Interviewer: The target is a DUF1273 domain-containing protein from Eubacteriales.

Target sequence: MDRIIRREPADWRHSVAFTGHRPQKLPFGFDETDPRCVDFKRRLCNSIEMMILEGDTRFISGGALGMDMYAAEAVLTLREQYPEITLEIAIPHDGQTAKWPQSLRDRAERIREEADVITWIAHEYTKRCLFDRNYYMVSHCSVLLACFDGQPGGTAQTIETAHRLGRLITVVRSVRRKVA

Starting nanobody, numbered sequentially along the chain: QVQLQESGGGLVAAGGSLRLSCAASGNTDSIHDMGWYRQAPGKERELVASISTNRFTIYADSVKGRFTISRDNAKNTVYLAMASLKPEDTAVYYCAAERFEFDPATGLLILTYDYWGQGTQVTVSS

A model of the two together, with the target as the first chain:
């Protein structure tokens, strides 16, 4: 595990980790101009702001497409108003973005340049690097903020790990709920 | 319950200005986010702008620099100042509010329900 620390983050007691679906499992897919995606990002920002107002200052993203990327960008935007908060990107291995289109690789690089902390779980790929990254995130947070639909996969596994470690779990929905 | 009452819509020439208001009443203590959405004929409802209790603002790209959202927390009222209006801004504009609740299972405050106004028509003539 290797780290760049530009600003010292809070300990795990004031820390939020993100987990959630990649675009393939989101109802709006890769279309970020879809009003549902725009509204999801708004609700994500508001959820993060509420956590800031409740005293959380350290935010940890896994750097993947979808939820991870949207949450990282939300933290960077909120940092303009709440300069005490920090963004950490927890990278499973150096090749995380290697197969992404150039525009998404550039976007990830801008996020990493703006982040307060970068943590490499591994530099080379290992069979366990994604699990180890998710375990690192959950073990360094008090709250897991999840975008989750109940399907099996990496998000479900991360939620189970958070339960086992006694972390609080809260959900941001991909689709807005209506008042009954 | 929360009730939202919009006002300020109407007909305006391109390049003109309007100011929308939305007052919230009822159980307003737990409102965190208020905002404006719009729906043109044949299109989905989309965010225009939102503002949190601590005045964190979000704007749609199409309105940045032309529209300004503001909020009076004492009156539970949100305003949308619209300038440099274009025909493509023609839509029904809806006020919305999102409240937080205490989740007894986690002890966290969560965003759970939203409320909508009845809408006000804005028409921008060319």

Designer: All structures and binding effects here are computed predictions, not measurements.

Interviewer: Do the nanobody edits p.His32Asn and p.Glu98Gly tend to improve or spoil binding?

Designer: They are predicted to spoil it badly. In CDR1, His32 rests on target Asn46 and Met50 and hydrogen-bonds to Glu49; in CDR3, Glu98 forms a salt bridge with target Arg42. The variant has no reliable pose. Asparagine's smaller surface and glycine's missing charge could both contribute.

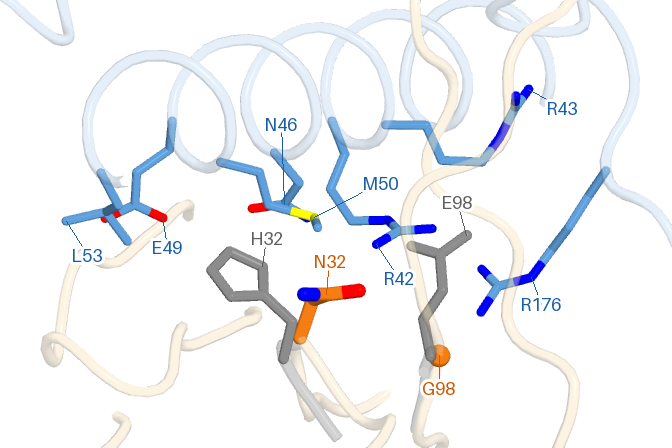
p.His32Asn and p.Glu98Gly on the earlier pose near target Arg42, Asn46 and Glu49, with old side chains gray, new ones orange and target residues blue. Here and below, any dashes link polar atoms that lie close in one sampled model; the text goes by what most predictions agree on, which may be fewer bonds.

Interviewer: Is pairing p.Thr112Ser with p.Asp114Thr bad news for binding?

Designer: Yes, predicted binding suffers greatly. CDR3's Asp114 trades its salt bridge with target Arg176 for a hydrogen bond, probably a poorer match for that positive charge. Position 112 hardly reaches the target either way. Elsewhere, binder Leu108 loses target Val143 and Leu168.

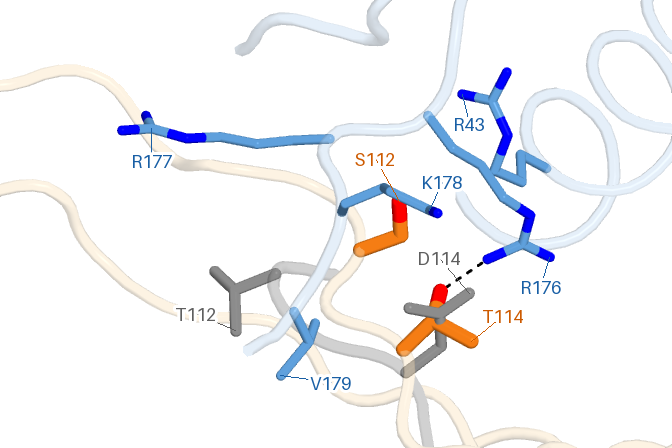
p.Thr112Ser and p.Asp114Thr near target Arg43, Arg176 and Arg177.

Interviewer: Assuming a variant with p.Asp33Ser and p.Ser52Ala were built, would it beat the best design so far?

Designer: Probably not; it is predicted to fall far short. CDR1's Asp33 pairs with target Arg42 and hydrogen-bonds to Asn46, while CDR2's Ser52 hydrogen-bonds to target Glu49. The edits remove a charge and a hydroxyl, and no dependable pose emerges.

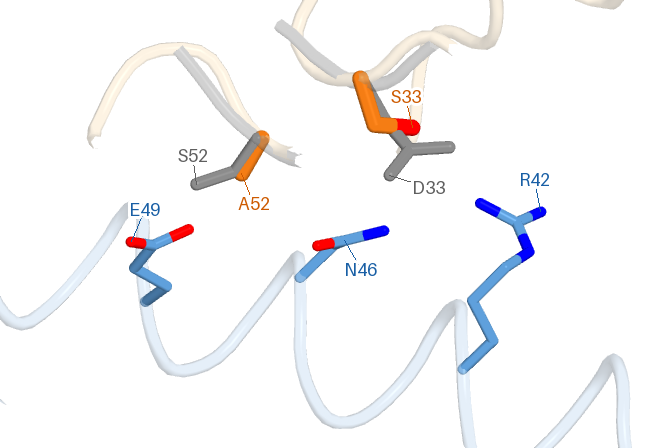
p.Asp33Ser and p.Ser52Ala on the earlier pose near target Arg42, Asn46 and Glu49.

Interviewer: Suppose p.Asp33Tyr and p.Ser52Tyr were present. Would this become a poorer binder?

Designer: Yes, a much poorer one in the prediction, with no trustworthy placement. Tyrosine can hydrogen-bond, but it lacks aspartate's charge, and its ring may crowd sites that held short side chains.

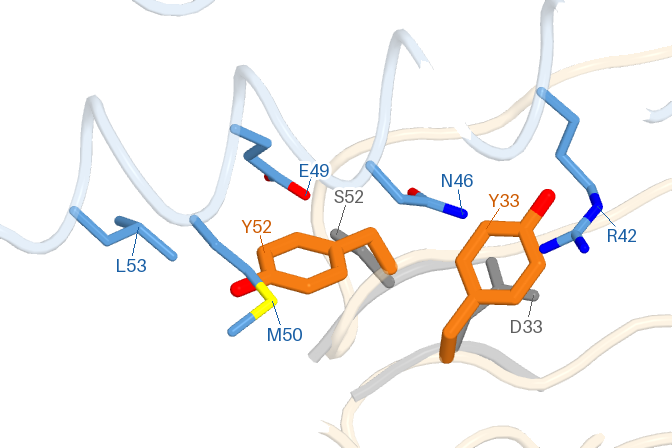
p.Asp33Tyr and p.Ser52Tyr on the earlier pose near target Arg42, Asn46 and Glu49.

Interviewer: Would p.Asp33Glu with p.Asn54Ser help or harm binding?

Designer: The expected harm is large. CDR2's Asn54 originally meets target Leu53, Gln81 and Tyr82. Now the nanobody docks differently, with Ser54 at target Thr170 and Glu33 paired with Arg177 instead of Arg42. Keeping the charge at 33 does not preserve the pose, though either edit could be responsible.

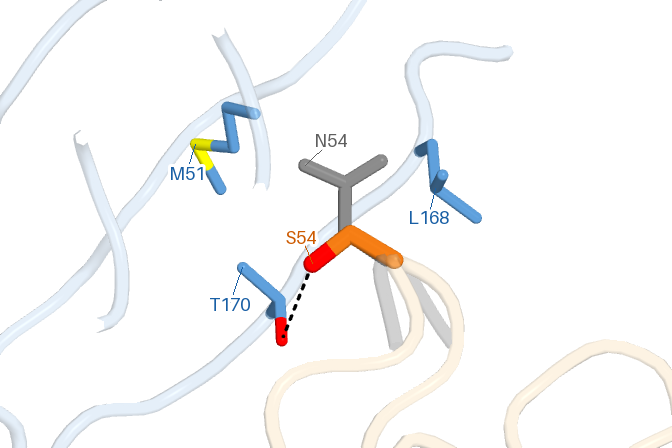
p.Asn54Ser near target Met51, Leu168 and Thr170, with the old binder overlaid on the variant's pose.

Interviewer: Do p.Asn54Glu and p.Leu111Asp spell trouble for binding?

Designer: No, good news: predicted binding rises, and both edits carry forward. Glu54 keeps target Leu53 and Gln81 but loses the hydrogen bond to Tyr82. In CDR3, Leu111 lay against target Asn46 and Met50; Asp111 instead forms salt bridges with Arg173 and Arg177. Binder Phe100 and Phe102 pick up target Asn46 and Met50, and Thr106 reaches Leu168. The new charge pairing is a plausible cause, but neither edit is tested alone.

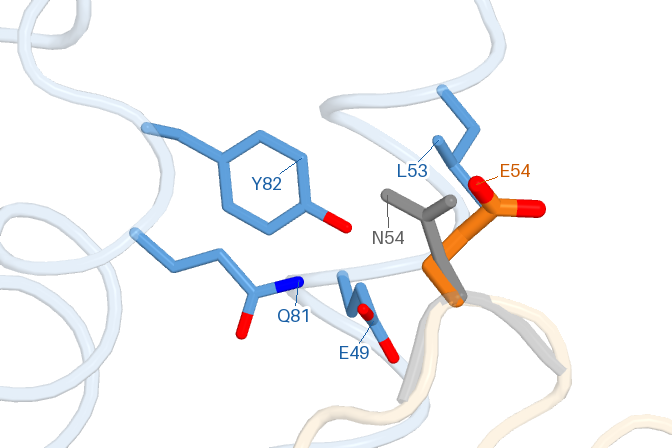
p.Asn54Glu near target Leu53, Gln81 and Tyr82.

Interviewer: If p.Phe56Tyr and p.Thr106Tyr were added, would that variant outdo the best design so far?

Designer: Probably not; the prediction puts it far behind, without a credible pose. CDR2's Phe56 nestles among target Cys45, Glu49, Thr77, Leu78 and Gln81, where an added hydroxyl may not fit. Tyrosine at 106 also adds bulk where threonine met target Leu168.

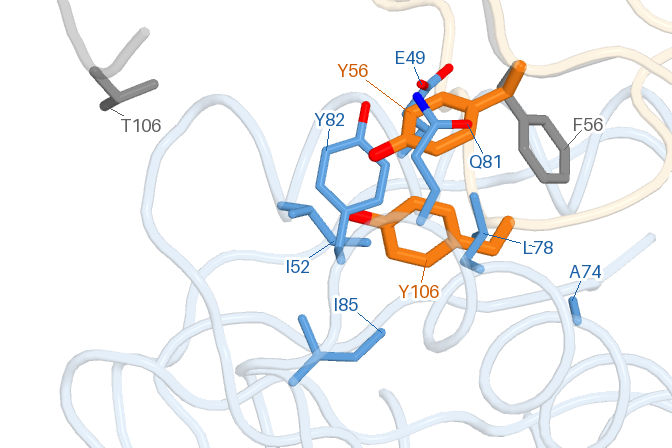
p.Phe56Tyr and p.Thr106Tyr on the earlier pose, with target Glu49, Leu78, Gln81 and Tyr82.

Interviewer: Suppose it carried p.His32Leu and p.Asp114Glu. Would it bind less well?

Designer: Yes, far less well, as modelled. The binder shifts: Leu32 lands on target Ile169, and Glu114 pairs with Arg173 and Arg177 rather than Arg176. Leucine cannot supply histidine's hydrogen bond to target Glu49, which may help set the orientation.

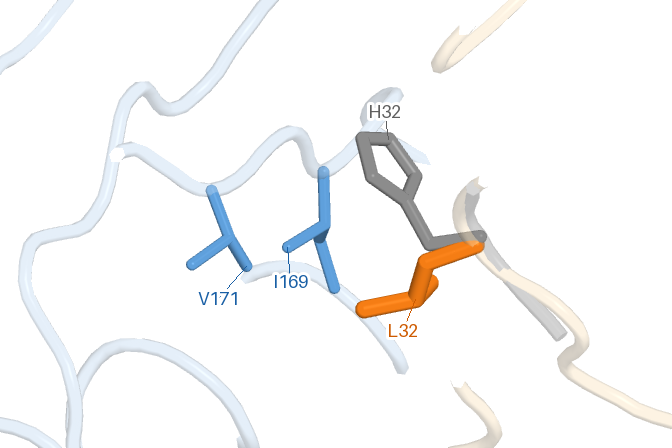
p.His32Leu near target Ile169 and Val171, with the old binder overlaid on the variant's pose.

Interviewer: Does p.Phe56Tyr with p.Tyr113Asp tend to strengthen or weaken binding?

Designer: It is predicted to weaken it sharply. In a changed pose, Tyr56 lies against target Met51, Glu54 and Val143 and hydrogen-bonds to target Asp56. CDR3's Tyr113 only grazed target Arg177, and Asp113 finds no lasting partner. Both Tyr56 variants fare badly, which casts suspicion on the hydroxyl.

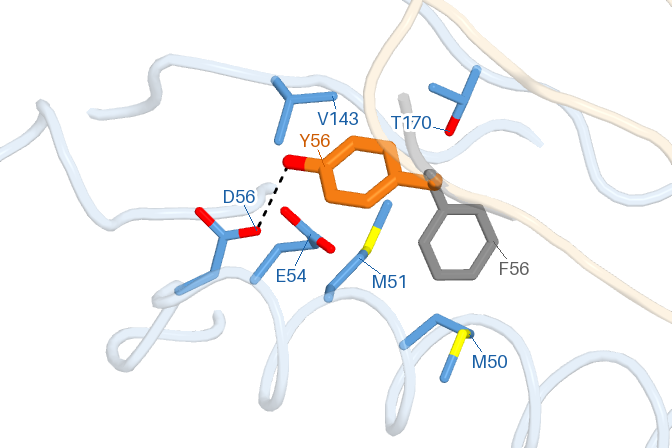
p.Phe56Tyr near target Met51, Glu54, Asp56 and Val143, with the old binder overlaid on the variant's pose.

Interviewer: Are p.His32Glu and p.Phe56Met bad news?

Designer: Yes, computed binding drops steeply, and the pose is uncertain. Glutamate at 32 would put a negative charge beside target Glu49, while flexible methionine replaces the flat ring that rested on target Cys45 and Leu78.

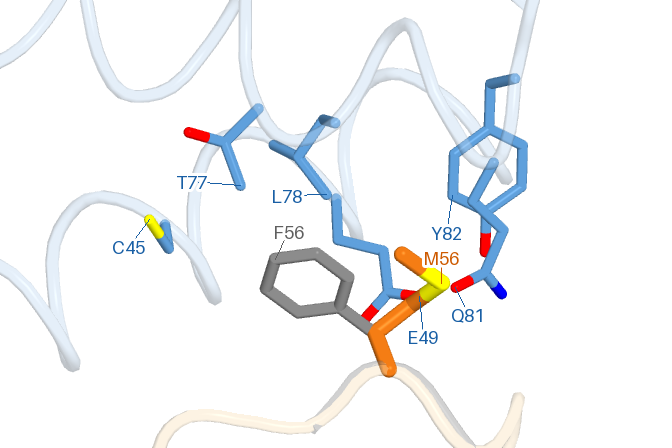
p.Phe56Met on the earlier pose near target Cys45, Glu49 and Leu78.

Interviewer: Would a variant with p.His32Asn and p.Arg55Gly beat the best design so far?

Designer: Probably not; it is expected to trail badly, and cannot be placed reliably. CDR2's Arg55 merely brushes target Gln81, so the repeated loss of His32 looks likelier to matter, although glycine could also loosen the loop.

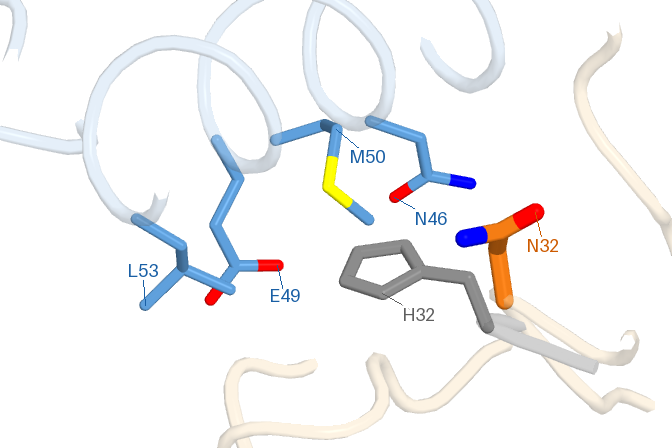
p.His32Asn on the earlier pose near target Asn46, Glu49 and Met50.

Interviewer: With p.Asp29Pro and p.Glu54Asn present, would it be a poorer binder?

Designer: Yes, much poorer by prediction, with no settled pose. Contacts don't explain this: Asp29 has no stable target partner, and Asn54 met target Leu53 and Gln81 in the starting design, as Glu54 does. Proline may distort CDR1.

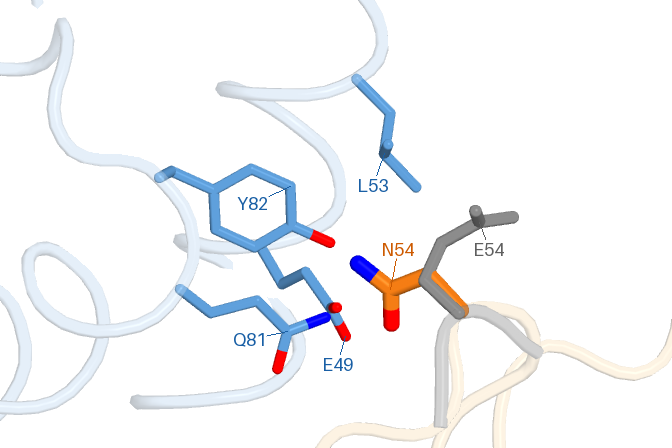
p.Glu54Asn on the earlier pose near target Leu53, Gln81 and Tyr82.

Interviewer: Do p.Phe56Ile and p.Leu108Met improve binding or spoil it?

Designer: They spoil predicted binding severely, leaving no convincing pose. Both stay hydrophobic but change shape. Branched isoleucine may fill Phe56's site poorly, and methionine alters the CDR3 side chain lying on target Val143, Leu168 and Thr170.

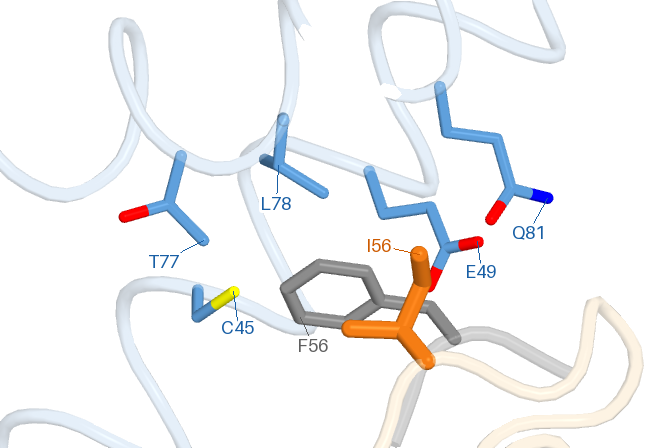
p.Phe56Ile near target Cys45, Glu49 and Leu78.

Interviewer: Is p.Ser52Asp plus p.Thr112Leu bad for binding?

Designer: Yes, very bad in the model, and the docking is unresolved. Aspartate would face target Glu49 with a like charge where serine offered a hydrogen bond. Thr112 by now bonds to target Arg177 through its backbone, which a bulkier leucine might displace.

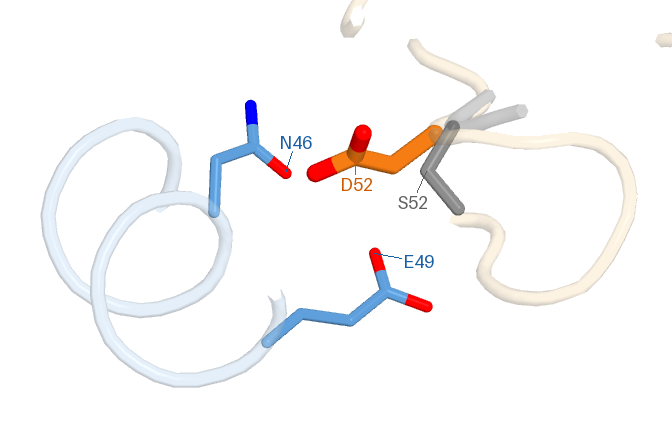
p.Ser52Asp on the earlier pose near target Asn46 and Glu49.

Interviewer: Assuming p.Phe56Leu and p.Thr112Ser were built in, would they surpass the best design so far?

Designer: Probably not; the variant is predicted to fall short, though not drastically. Leu56 keeps target Glu49 and Leu78 but loses Cys45, Thr77 and Gln81, suggesting it only partly fills the site. Ser112 loses the backbone bond to target Arg177, and binder Thr106 leaves Leu168.

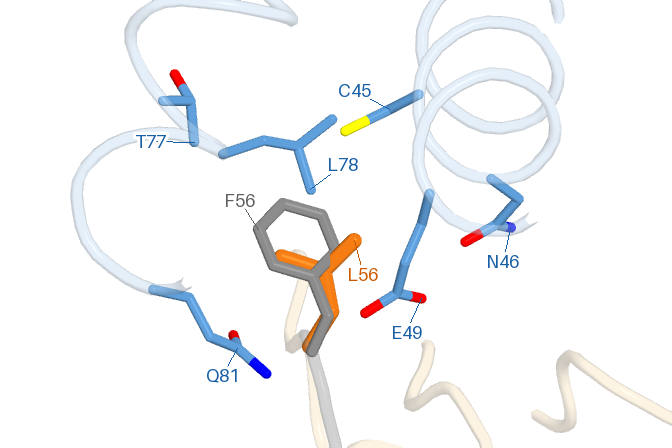
p.Phe56Leu near target Cys45, Glu49, Thr77, Leu78 and Gln81.

Interviewer: Suppose p.Phe102Ile and p.Leu108Gln were present. Would binding be poorer?

Designer: No, it is predicted to be better, and both CDR3 edits are kept. Ile102 still covers target Met50. Gln108 gives up target Val143 and Thr170 but keeps Leu168 and hydrogen-bonds to the backbone of Ile169; an amide plausibly suits that strand's available backbone. Binder Phe100 also gains target Ser47, and Leu109 gains Thr170. The credit cannot be divided between the edits.

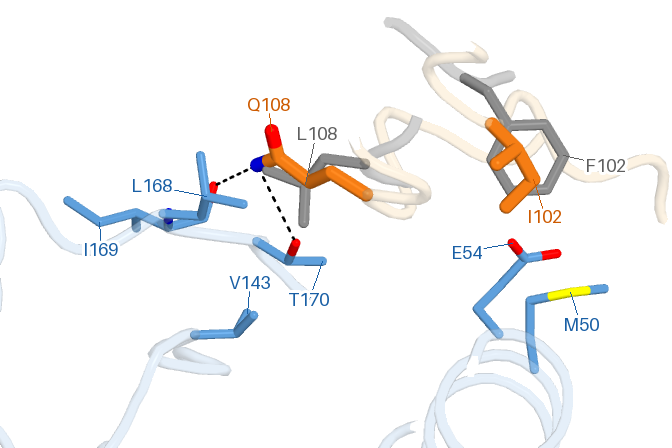
p.Phe102Ile and p.Leu108Gln near target Met50, Leu168, Ile169 and Thr170.

Interviewer: Which design is best overall?

Designer: The one combining p.Asn54Glu, p.Leu111Asp, p.Phe102Ile and p.Leu108Gln. It is predicted to bind far better than the start, with a confidently modelled interface.

Final sequence: QVQLQESGGGLVAAGGSLRLSCAASGNTDSIHDMGWYRQAPGKERELVASISTERFTIYADSVKGRFTISRDNAKNTVYLAMASLKPEDTAVYYCAAERFEIDPATGQLIDTYDYWGQGTQVTVSS

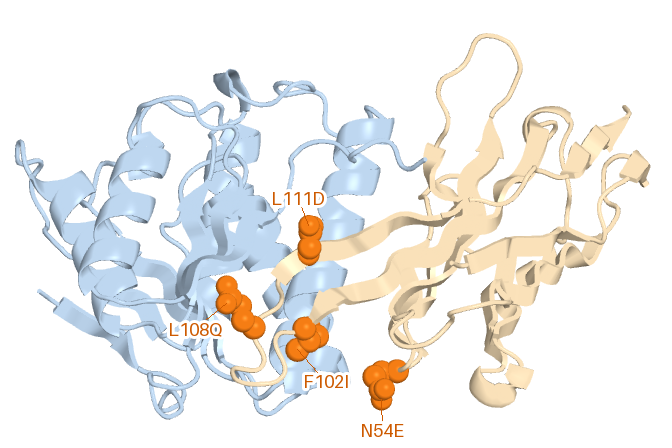
The final complex, with target pale blue, binder pale orange and side chains differing from the start as orange spheres.

Interviewer: What does this target want from a binder?

Designer: The predictions favor acidic side chains facing its arginines: Asp33 and Glu98 at target Arg42, Asp111 at Arg177 and Asp114 at Arg176. Framework Tyr37 adds hydrogen bonds to target Asp39, Arg42 and Arg176. Target Glu49 suits hydrogen-bond donors, here His32 and Ser52, and the site around target Cys45 and Leu78 suits the plain aromatic ring of Phe56. Hydrophobic Phe100 and Ile102 cover target Met50, while Gln108 offers an amide to the backbone of target Ile169.

They argue against acids beside target Glu49, removing or lengthening the acids at binder positions 33 and 114, and replacing His32, Ser52 or Phe56, even with similar residues. Since every variant combines edits, each single-position preference remains an inference.